# Reading a nanobody interface with a Rhizobium DUF982 protein

The target is a DUF982 domain-containing protein from Rhizobium. Its site is a helical surface of mixed nonpolar and polar side chains, bordered by loops.

Target sequence: MRIYAVRCDCFVSFTEEASDMDTRWRNVVLIACKRTASMQAIATTQQALHCLLTHWPIAEGAAYMRALQICEGVEAKRALADEAEAAFRDACDEAHITYDVVMPSGVVGA

Starting nanobody: QVQLQESGGGLVQAGGSLRLSCTTSGLTSSIVILSWFRQAPGEEREFVGAIDLLGDDTDYADSVKGRFTISRDNAKNTFYLQMNSLKTEDTAVYYCAALVERSGRSNSYSLYWGQGTQVTVSS

Computed backbone of the complex, before any changes:
């Protein structure tokens, strides 16, 4: 089984402000970055969009297109961030990308 | 606010060439990725290629690699898809999509789609 890695300029902070919480996911999805063989943390719908549009391993697939559509829907308030997280994991499964799901340790807001 | 308009579609013989344009307007912030997708009747939309403006890099689907080229005209806010050695399998509606940085928040993006332009490749 091959681990696919994606590199981008996105980042995740467990202590960042809560101003974008409508798009922040409940969990962090860690995927291998193809360019650097390092792990990439995906915790927002915007980060997922960037990964889906940069060097994604496959060009077609129902889960891939569904992930793009749901992520767009979160921006338009037609879908929930939890739905985008799930759709992104389905796209990873379809593309044979190995990932881990972790809970953030920090408290958001308050 | 952001609007994308594709043009340049039409009927072309197999083996021929066609250049599509994606003209952007209403931008108040930077495009980070410009992508091309296509959709044949009865099929899911599929990725064709992208230009990553942050990484200064391009990517193409295996089915078009070596035949299609994405380019940008900085002076006109226009992106192109040059399609060479066209095949009947390339028949589809072609869409451009732009990932644009949202104003006011770094690392926050919005995805916009154009309306599409029809490309028909006859044998």
């Amino acid at each position: 089984m091959r681990i696919y890695a994606v590199r981008c300029d996105c980042f995740v902070s467990f202590t960042e402000e809560a101003s974008d919480m409508d798009t922040r996911w409940r969990n962090v999805v860690l995927i291998a970055c193809k360019r650097t063989a390092s792990m990439q943390a995906i915790a927002t719908t915007q980060q997922a969009l960037h990964c889906l549009l940069t060097h994604w391993p496959i060009a077609e697939g129902a889960a891939y297109m569904r992930a793009l559509q749901i992520c767009e829907g979160v921006e338009a308030k037609r879908a929930l961030a939890d739905e985008a997280e799930a759709a992104f994991r389905d796209a990873c499964d379809e593309a044979h990308i190995t990932y881990d799901v972790v809970m953030p340790s920090g408290v958001v807001g308050a | 606010q952001v609007q994308l308009q594709e043009s340049g579609g039409g009927l072309v013989q197999a083996g021929g060439s066609l250049r599509l344009s994606c003209t952007t307007s209403g931008l108040t912030s930077s495009i980070v990725i410009l992508s091309w997708f296509r959709q044949a009747p009865g099929e899911e939309r599929e990725f064709v290629g992208a230009i990553d403006l942050l990484g200064d890099d391009t990517d193409y689907a295996d089915s078009v690699k070596g035949r299609f080229t994405i380019s940008r005209d900085n002076a006109k806010n226009t992106f192109y898809l040059q399609m060479n050695s066209l095949k009947t399998e390339d028949t589809a509606v072609y869409y451009c999509a732009a990932l644009v940085e949202r104003s006011g928040r770094s690392n926050s993006y919005s995805l916009y789609w154009g309306q599409g332009t029809q490309v028909t490749v006859s044998s």

Both chains are numbered sequentially, with no antibody numbering scheme. Helices supply target residues such as Q46, L49, H50, L53, T54, E72 and E75, while target R35, H55 and A59 lie in loops. The binder consists of a framework and three variable loops, CDR1 to CDR3.

All structures and changes in binding here are computed predictions, not experimental observations. Each trial is made on, and compared with, the best design so far, called the working design.

## 1. L99P

Binder L99, in CDR3, rests against target L49 and L53. What happens when it becomes proline?

Prediction: The modelled interaction gets weaker, and the start remains the working design. No reliable bound arrangement emerges. Proline probably covers the two target leucines less well, and its ring may also distort the backbone.

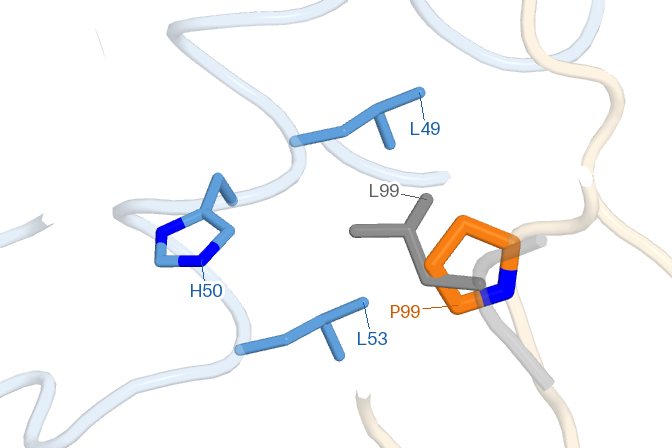
L99P overlaid on the earlier pose, with the old side chain gray, the new one orange, and target L49, H50 and L53 blue. Each close-up shows one of several predicted models, with close polar atoms joined by dashes; only those that persist from model to model count as bonds in the text.

## 2. N107D

Binder N107, in CDR3, only grazes target D9 and Q46. Does a negatively charged aspartate make a difference?

Prediction: Predicted affinity is about the same, so N107 stays. The aspartate brushes target E17 and Q46, and contacts this faint may leave its charge with little influence.

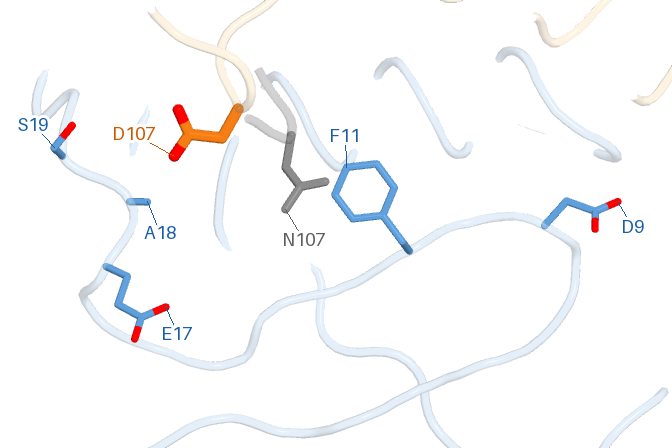
N107D beside target D9, F11, E17, A18 and S19.

## 3. I33E/D57M

Binder I33, in CDR1, sits against target H50, L53 and T54, while binder D57, in CDR2, hydrogen-bonds to target H55. How do glutamate at 33 and methionine at 57 fare?

Prediction: Predicted affinity falls sharply, and the pair is dropped. The variant cannot be placed with confidence. Burying a charge beside target L53 could be costly, and methionine is a poor substitute in a hydrogen bond, but the two effects cannot be separated.

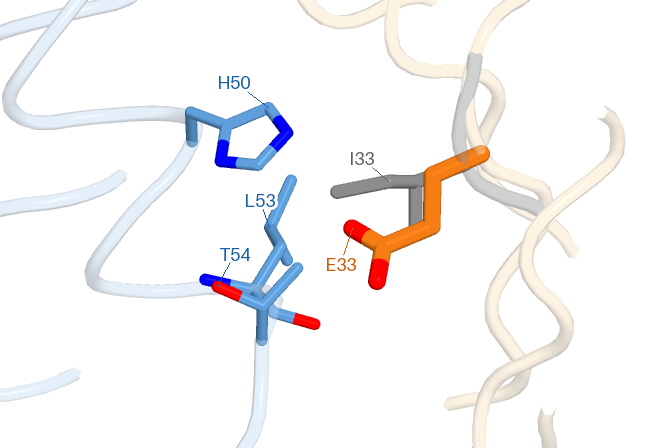
I33E overlaid on the earlier pose, with target H50, L53 and T54.

## 4. L99H/N107S

In CDR3, binder L99 meets target L49 and L53, and binder N107 skims target D9 and Q46. What follows from histidine at 99 and serine at 107?

Prediction: This pair is predicted to weaken binding and is set aside. Its position on the target is uncertain. Given trial 1, the lost leucine is the likelier cause, since polar histidine is a poorer match for a hydrophobic patch, though serine may contribute.

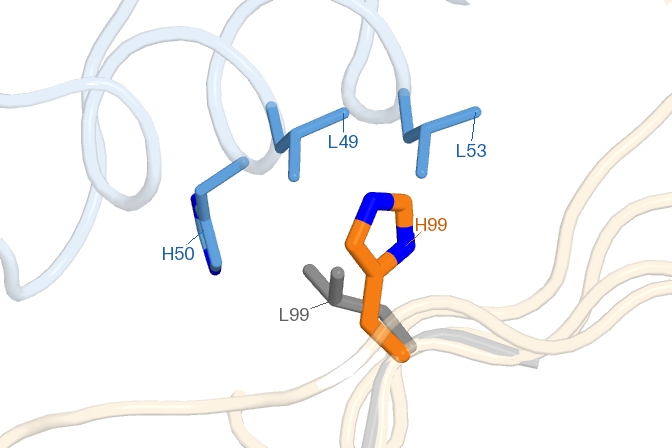
L99H overlaid on the earlier pose, with target L49, H50 and L53.

## 5. R102Q/G104L

Binder R102 forms a salt bridge with target E75, while its CDR3 neighbor G104 has no lasting contact. What is the effect of glutamine at 102 and leucine at 104?

Prediction: The predicted effect is positive, and both replacements enter the working design. The salt bridge disappears and neither new residue touches the target consistently, so the contacts do not explain the gain. A change in the loop's preferred shape is one possibility.

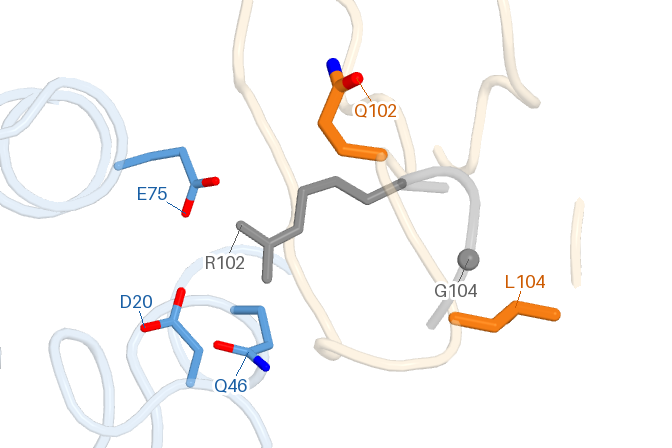
R102Q/G104L with target D20, Q46 and E75.

## 6. D59N

Binder D59, in CDR2, lies against target H55 and now hydrogen-bonds to its backbone. How does asparagine, similar in shape but neutral, compare?

Prediction: The variant is less likely to bind, by the model, so D59 stays. Asparagine still touches target H55, but the hydrogen bond is gone, which plausibly accounts for the loss in this setting.

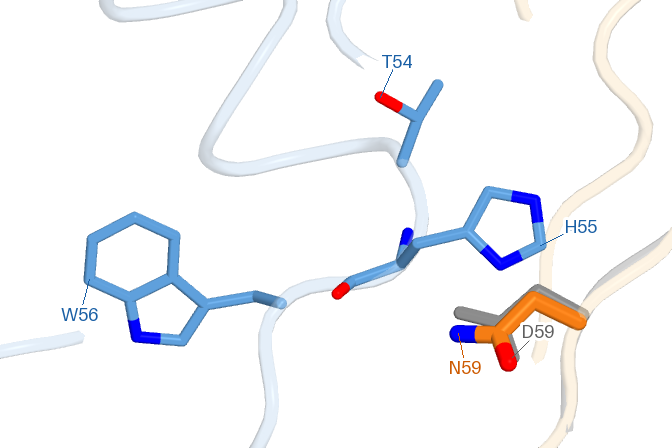
D59N beside target T54, H55 and W56.

## 7. I33A/Y109F

Binder I33 contacts target H50, L53 and T54, and binder Y109, in CDR3, leans on target Q46. What if the first shrinks to alanine and the second loses its hydroxyl?

Prediction: Predicted affinity falls, and the working design is unchanged. Binder F109 still meets target Q46, while the alanine scarcely reaches target T54. Binder S35 gains a hydrogen bond to the backbone of target L53. At target H55, binder D52 gains a hydrogen bond while binder D57 and D59 lose theirs. With so much rearranged, neither replacement can be singled out.

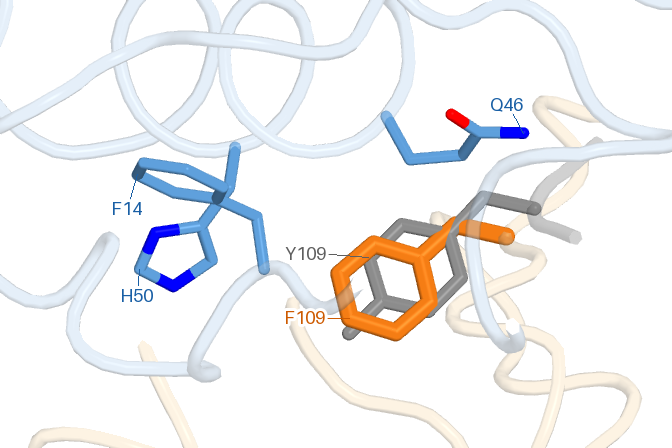
Y109F with target F14, Q46 and H50.

## 8. I33T/N107Y

Binder I33 lies across target H50, L53 and T54. Binder N107 now rests on target Q46 and hydrogen-bonds to it through the binder's backbone. What do threonine at 33 and tyrosine at 107 do?

Prediction: The predicted effect is negative, and neither is kept. The binder shifts, and threonine only brushes the three residues that isoleucine covered. Tyrosine keeps the backbone bond but not the packing. Binder L99 reaches target H50, while binder S108 loses a hydrogen bond to target E75. Looser packing or the shift itself may be responsible.

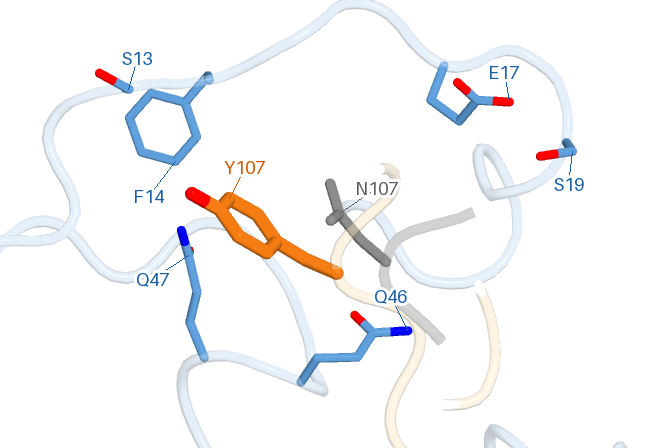
N107Y among target S13, F14, E17, S19, Q46 and Q47.

## 9. N107G

Binder N107 has both close packing and a backbone hydrogen bond with target Q46. What happens when glycine removes its side chain?

Prediction: The modelled interaction is essentially unchanged, and N107 is retained. Glycine makes only a glancing contact with target Q46, suggesting that the asparagine's contacts contribute little overall.

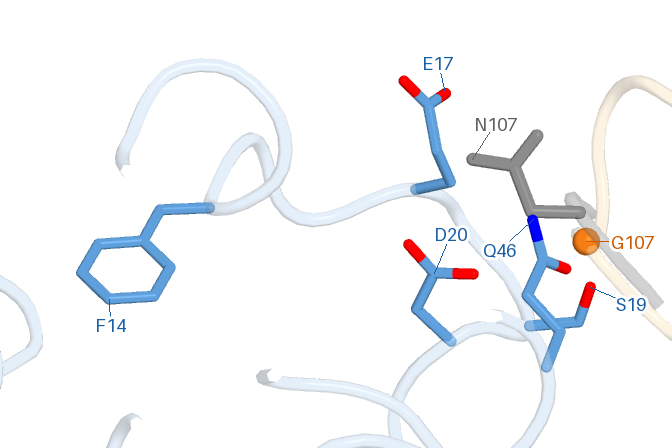
N107G with target F14, E17, S19, D20 and Q46.

## 10. D59F/N107F

Binder D59 hydrogen-bonds to the backbone of target H55, and binder N107 sits on target Q46. How does the design respond to phenylalanine at both?

Prediction: The modelled interaction gets much weaker, and the pair is discarded. No dependable complex is found. Because position 107 tolerates aspartate and glycine, suspicion falls on 59, where a bulky ring cannot supply the hydrogen bond. However, a ring at 107 also features in trial 8 and may share the blame.

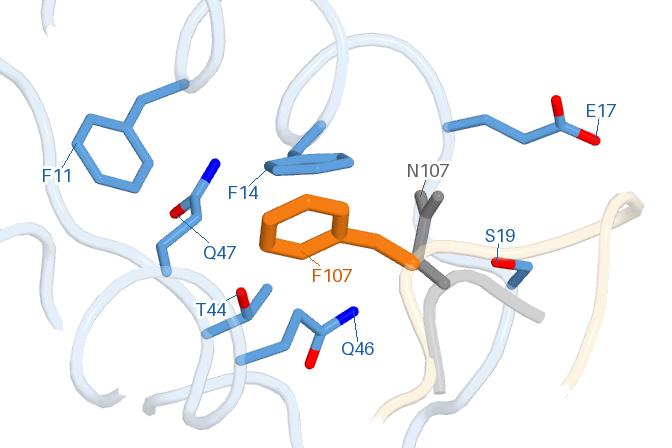
N107F overlaid on the earlier pose, with target residues including F11, F14, E17 and Q46.

## 11. I33A/Y109K

Binder I33 still covers target H50, L53 and T54, and binder Y109 touches target Q46. What if alanine at 33 is paired with lysine at 109?

Prediction: Predicted affinity rises, and both replacements are carried forward. Lysine keeps the contact with target Q46, and alanine lightly touches target H50 and T54. Binder S35 bonds to the backbone of target L53, binder A50 meets target T54, and binder L99 meets target H50. Binder D57 and D59 lose their hydrogen bonds to target H55, and binder E46 no longer presses on target E60.

This variant differs from that of trial 7 only at 109, so lysine is favored over phenylalanine alongside A33. Its charge may suit a surface that includes target E72 and E75. Whether alanine itself helps is unresolved.

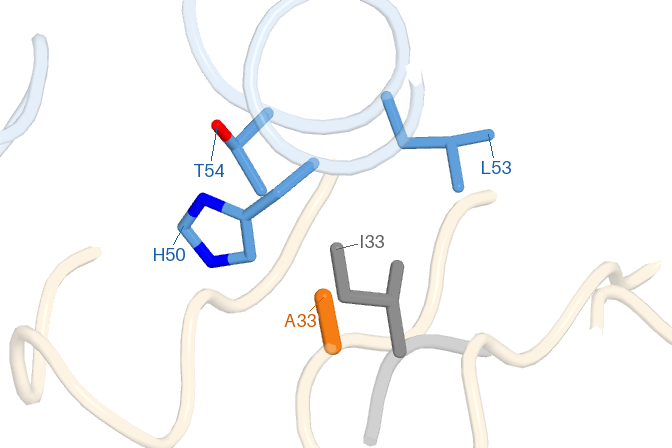
I33A facing target H50, L53 and T54.

## 12. L111F

Binder L111, in CDR3, lies against target L53 and E72. What does the larger, aromatic phenylalanine do here?

Prediction: The replacement is predicted to strengthen binding and joins the working design. Phenylalanine keeps both contacts, extends to target L49, and hydrogen-bonds through its backbone to target E75. Binder K109 moves from target Q46 to E75, while binder L99 and Q102 gain contacts with target Q46 and S19, respectively. The gain belongs to this single replacement, probably because the ring covers the target's leucine patch more fully.

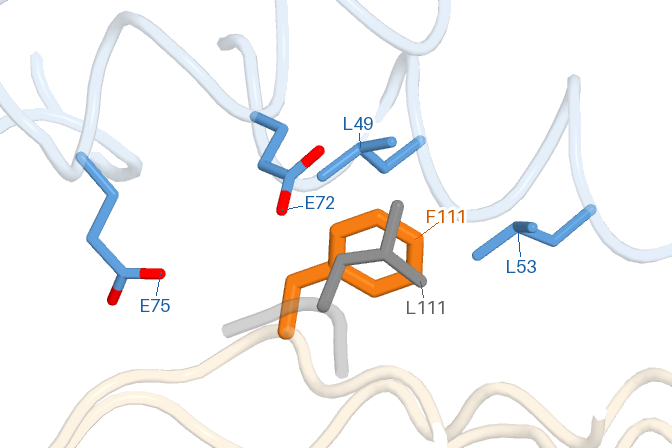
L111F with target L49, L53, E72 and E75.

## 13. Q102V/F111K

Binder Q102 now hydrogen-bonds to target S19 and also touches target D22. Binder F111 contacts target L49, L53, E72 and E75. How do valine at 102 and lysine at 111 compare?

Prediction: By the model, this variant is far less likely to bind, and it is rejected. It has no trustworthy placement. Despite the acidic target residues nearby, lysine probably pays heavily for bringing charge to the leucine patch. Valine also cannot form glutamine's side-chain hydrogen bond, which may add to the loss.

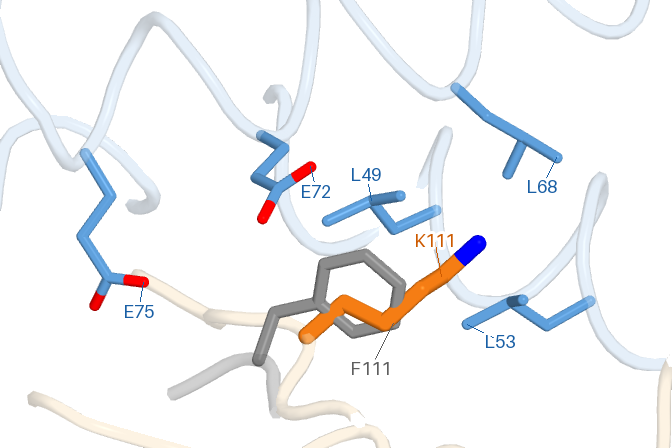
F111K overlaid on the earlier pose, with target L49, L53, L68, E72 and E75.

## 14. L54S

Binder L54, in CDR2, rests on target H50. What changes with a small, polar serine?

Prediction: The predicted effect is roughly neutral, so L54 stays. Serine hydrogen-bonds to target H50 in place of the packing. Histidine can take either kind of partner, and the two interactions seem to be worth about the same.

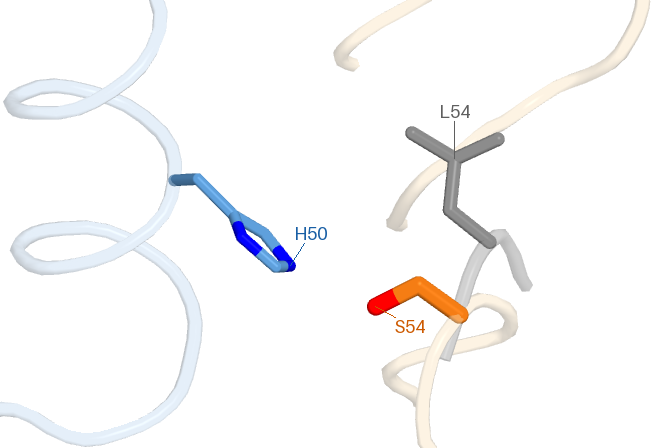
L54S beside target H50.

## 15. Q102R/F111L

Binder Q102 touches target S19 and D22, while binder F111 spans target L49, L53 and E72 and bonds to target E75. What happens when both return to their starting residues?

Prediction: The pair is predicted to weaken binding, so Q102 and F111 remain. Arginine finds no stable partner, and its original salt bridge does not return. Leucine keeps target L53 and E72 but loses target L49 and E75, and binder K109 swings back to target Q46. This largely reverses trial 12, pointing to the lost ring, although arginine's share is unknown.

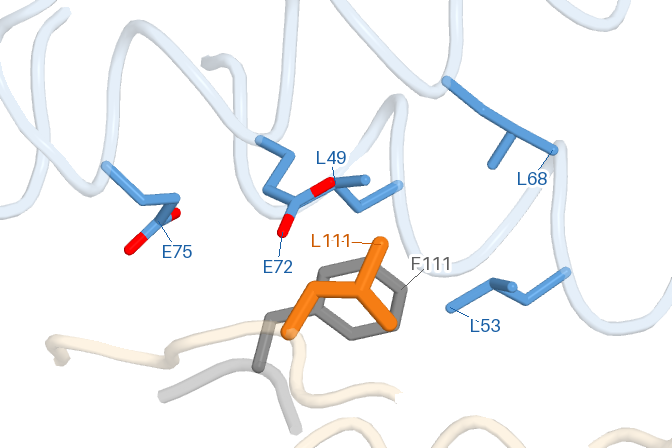
F111L with target L49, L53, L68, E72 and E75.

## 16. G55V/D59N

In CDR2, binder G55 has no persistent contact, and binder D59 now only grazes target T54, H55 and W56. What comes of valine at 55 and asparagine at 59?

Prediction: The modelled interaction gets stronger, and both replacements are kept. Valine brushes target F11, R35 and H55, and asparagine hydrogen-bonds to the backbone of target T54. Unlike in trial 6, the aspartate has no bond to target H55 to lose, which may explain the different result. Valine could also stiffen the loop, so neither replacement gets sole credit.

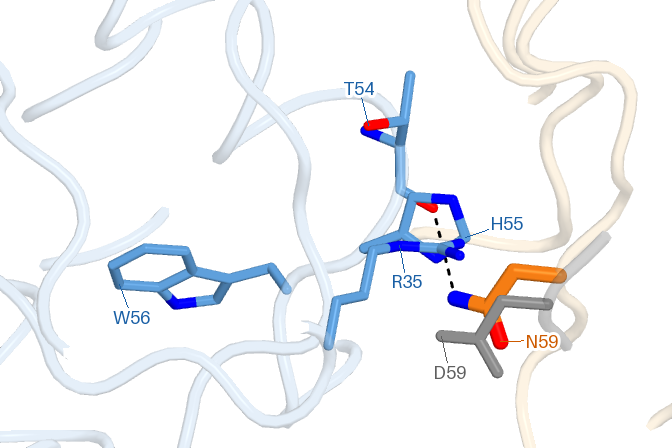
D59N with target R35, T54, H55 and W56.

## What this target wants from a binder

The best design carries I33A/G55V/D59N/R102Q/G104L/Y109K/L111F. It is predicted to bind far better than the start, and its interface is modelled with confidence.

Final nanobody: QVQLQESGGGLVQAGGSLRLSCTTSGLTSSIVALSWFRQAPGEEREFVGAIDLLVDDTNYADSVKGRFTISRDNAKNTFYLQMNSLKTEDTAVYYCAALVEQSLRSNSKSFYWGQGTQVTVSS

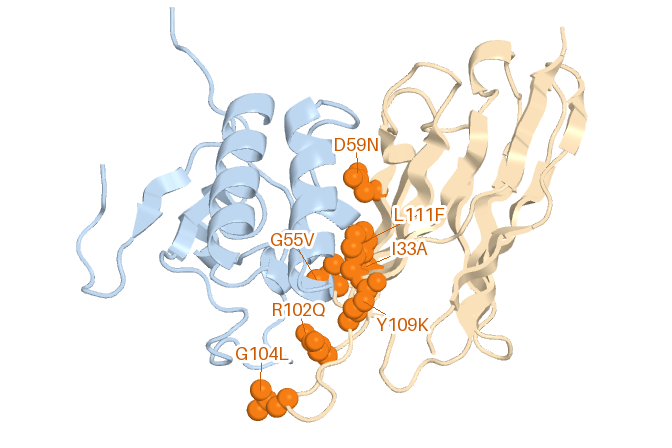
The whole final complex, with the target pale blue, the binder pale orange, and side chains that differ from the start as orange spheres.

The predictions favor hydrophobic cover for target L49 and L53, supplied by binder L99 and F111. The framework extends this surface: binder F37 meets target L53, Y64, M65 and L68, binder F47 meets target A59 and Y64, and binder W113 hydrogen-bonds to target E72. These framework positions are never varied, so their importance is inferred from contacts alone.

Around that core, the favored design uses polar partners. Binder S35 and N59 bond to the target backbone, binder D52 bonds to target H50, and binder D57 pairs with target R35 and H55. Binder K109 and S110 engage target E75. Some preferences hold only as tested combinations: A33 with K109, Q102 with L104, and V55 with N59. Binder position 54 tolerates serine, and 107 tolerates aspartate or glycine.

The predictions argue against proline at binder position 99. From paired replacements, and so less certainly, they also disfavor histidine at 99, glutamate or threonine at 33, lysine at 111, and aromatic rings at 59 and 107 together. Finally, they favor retesting a replacement once its surroundings change, as the two results with D59N illustrate.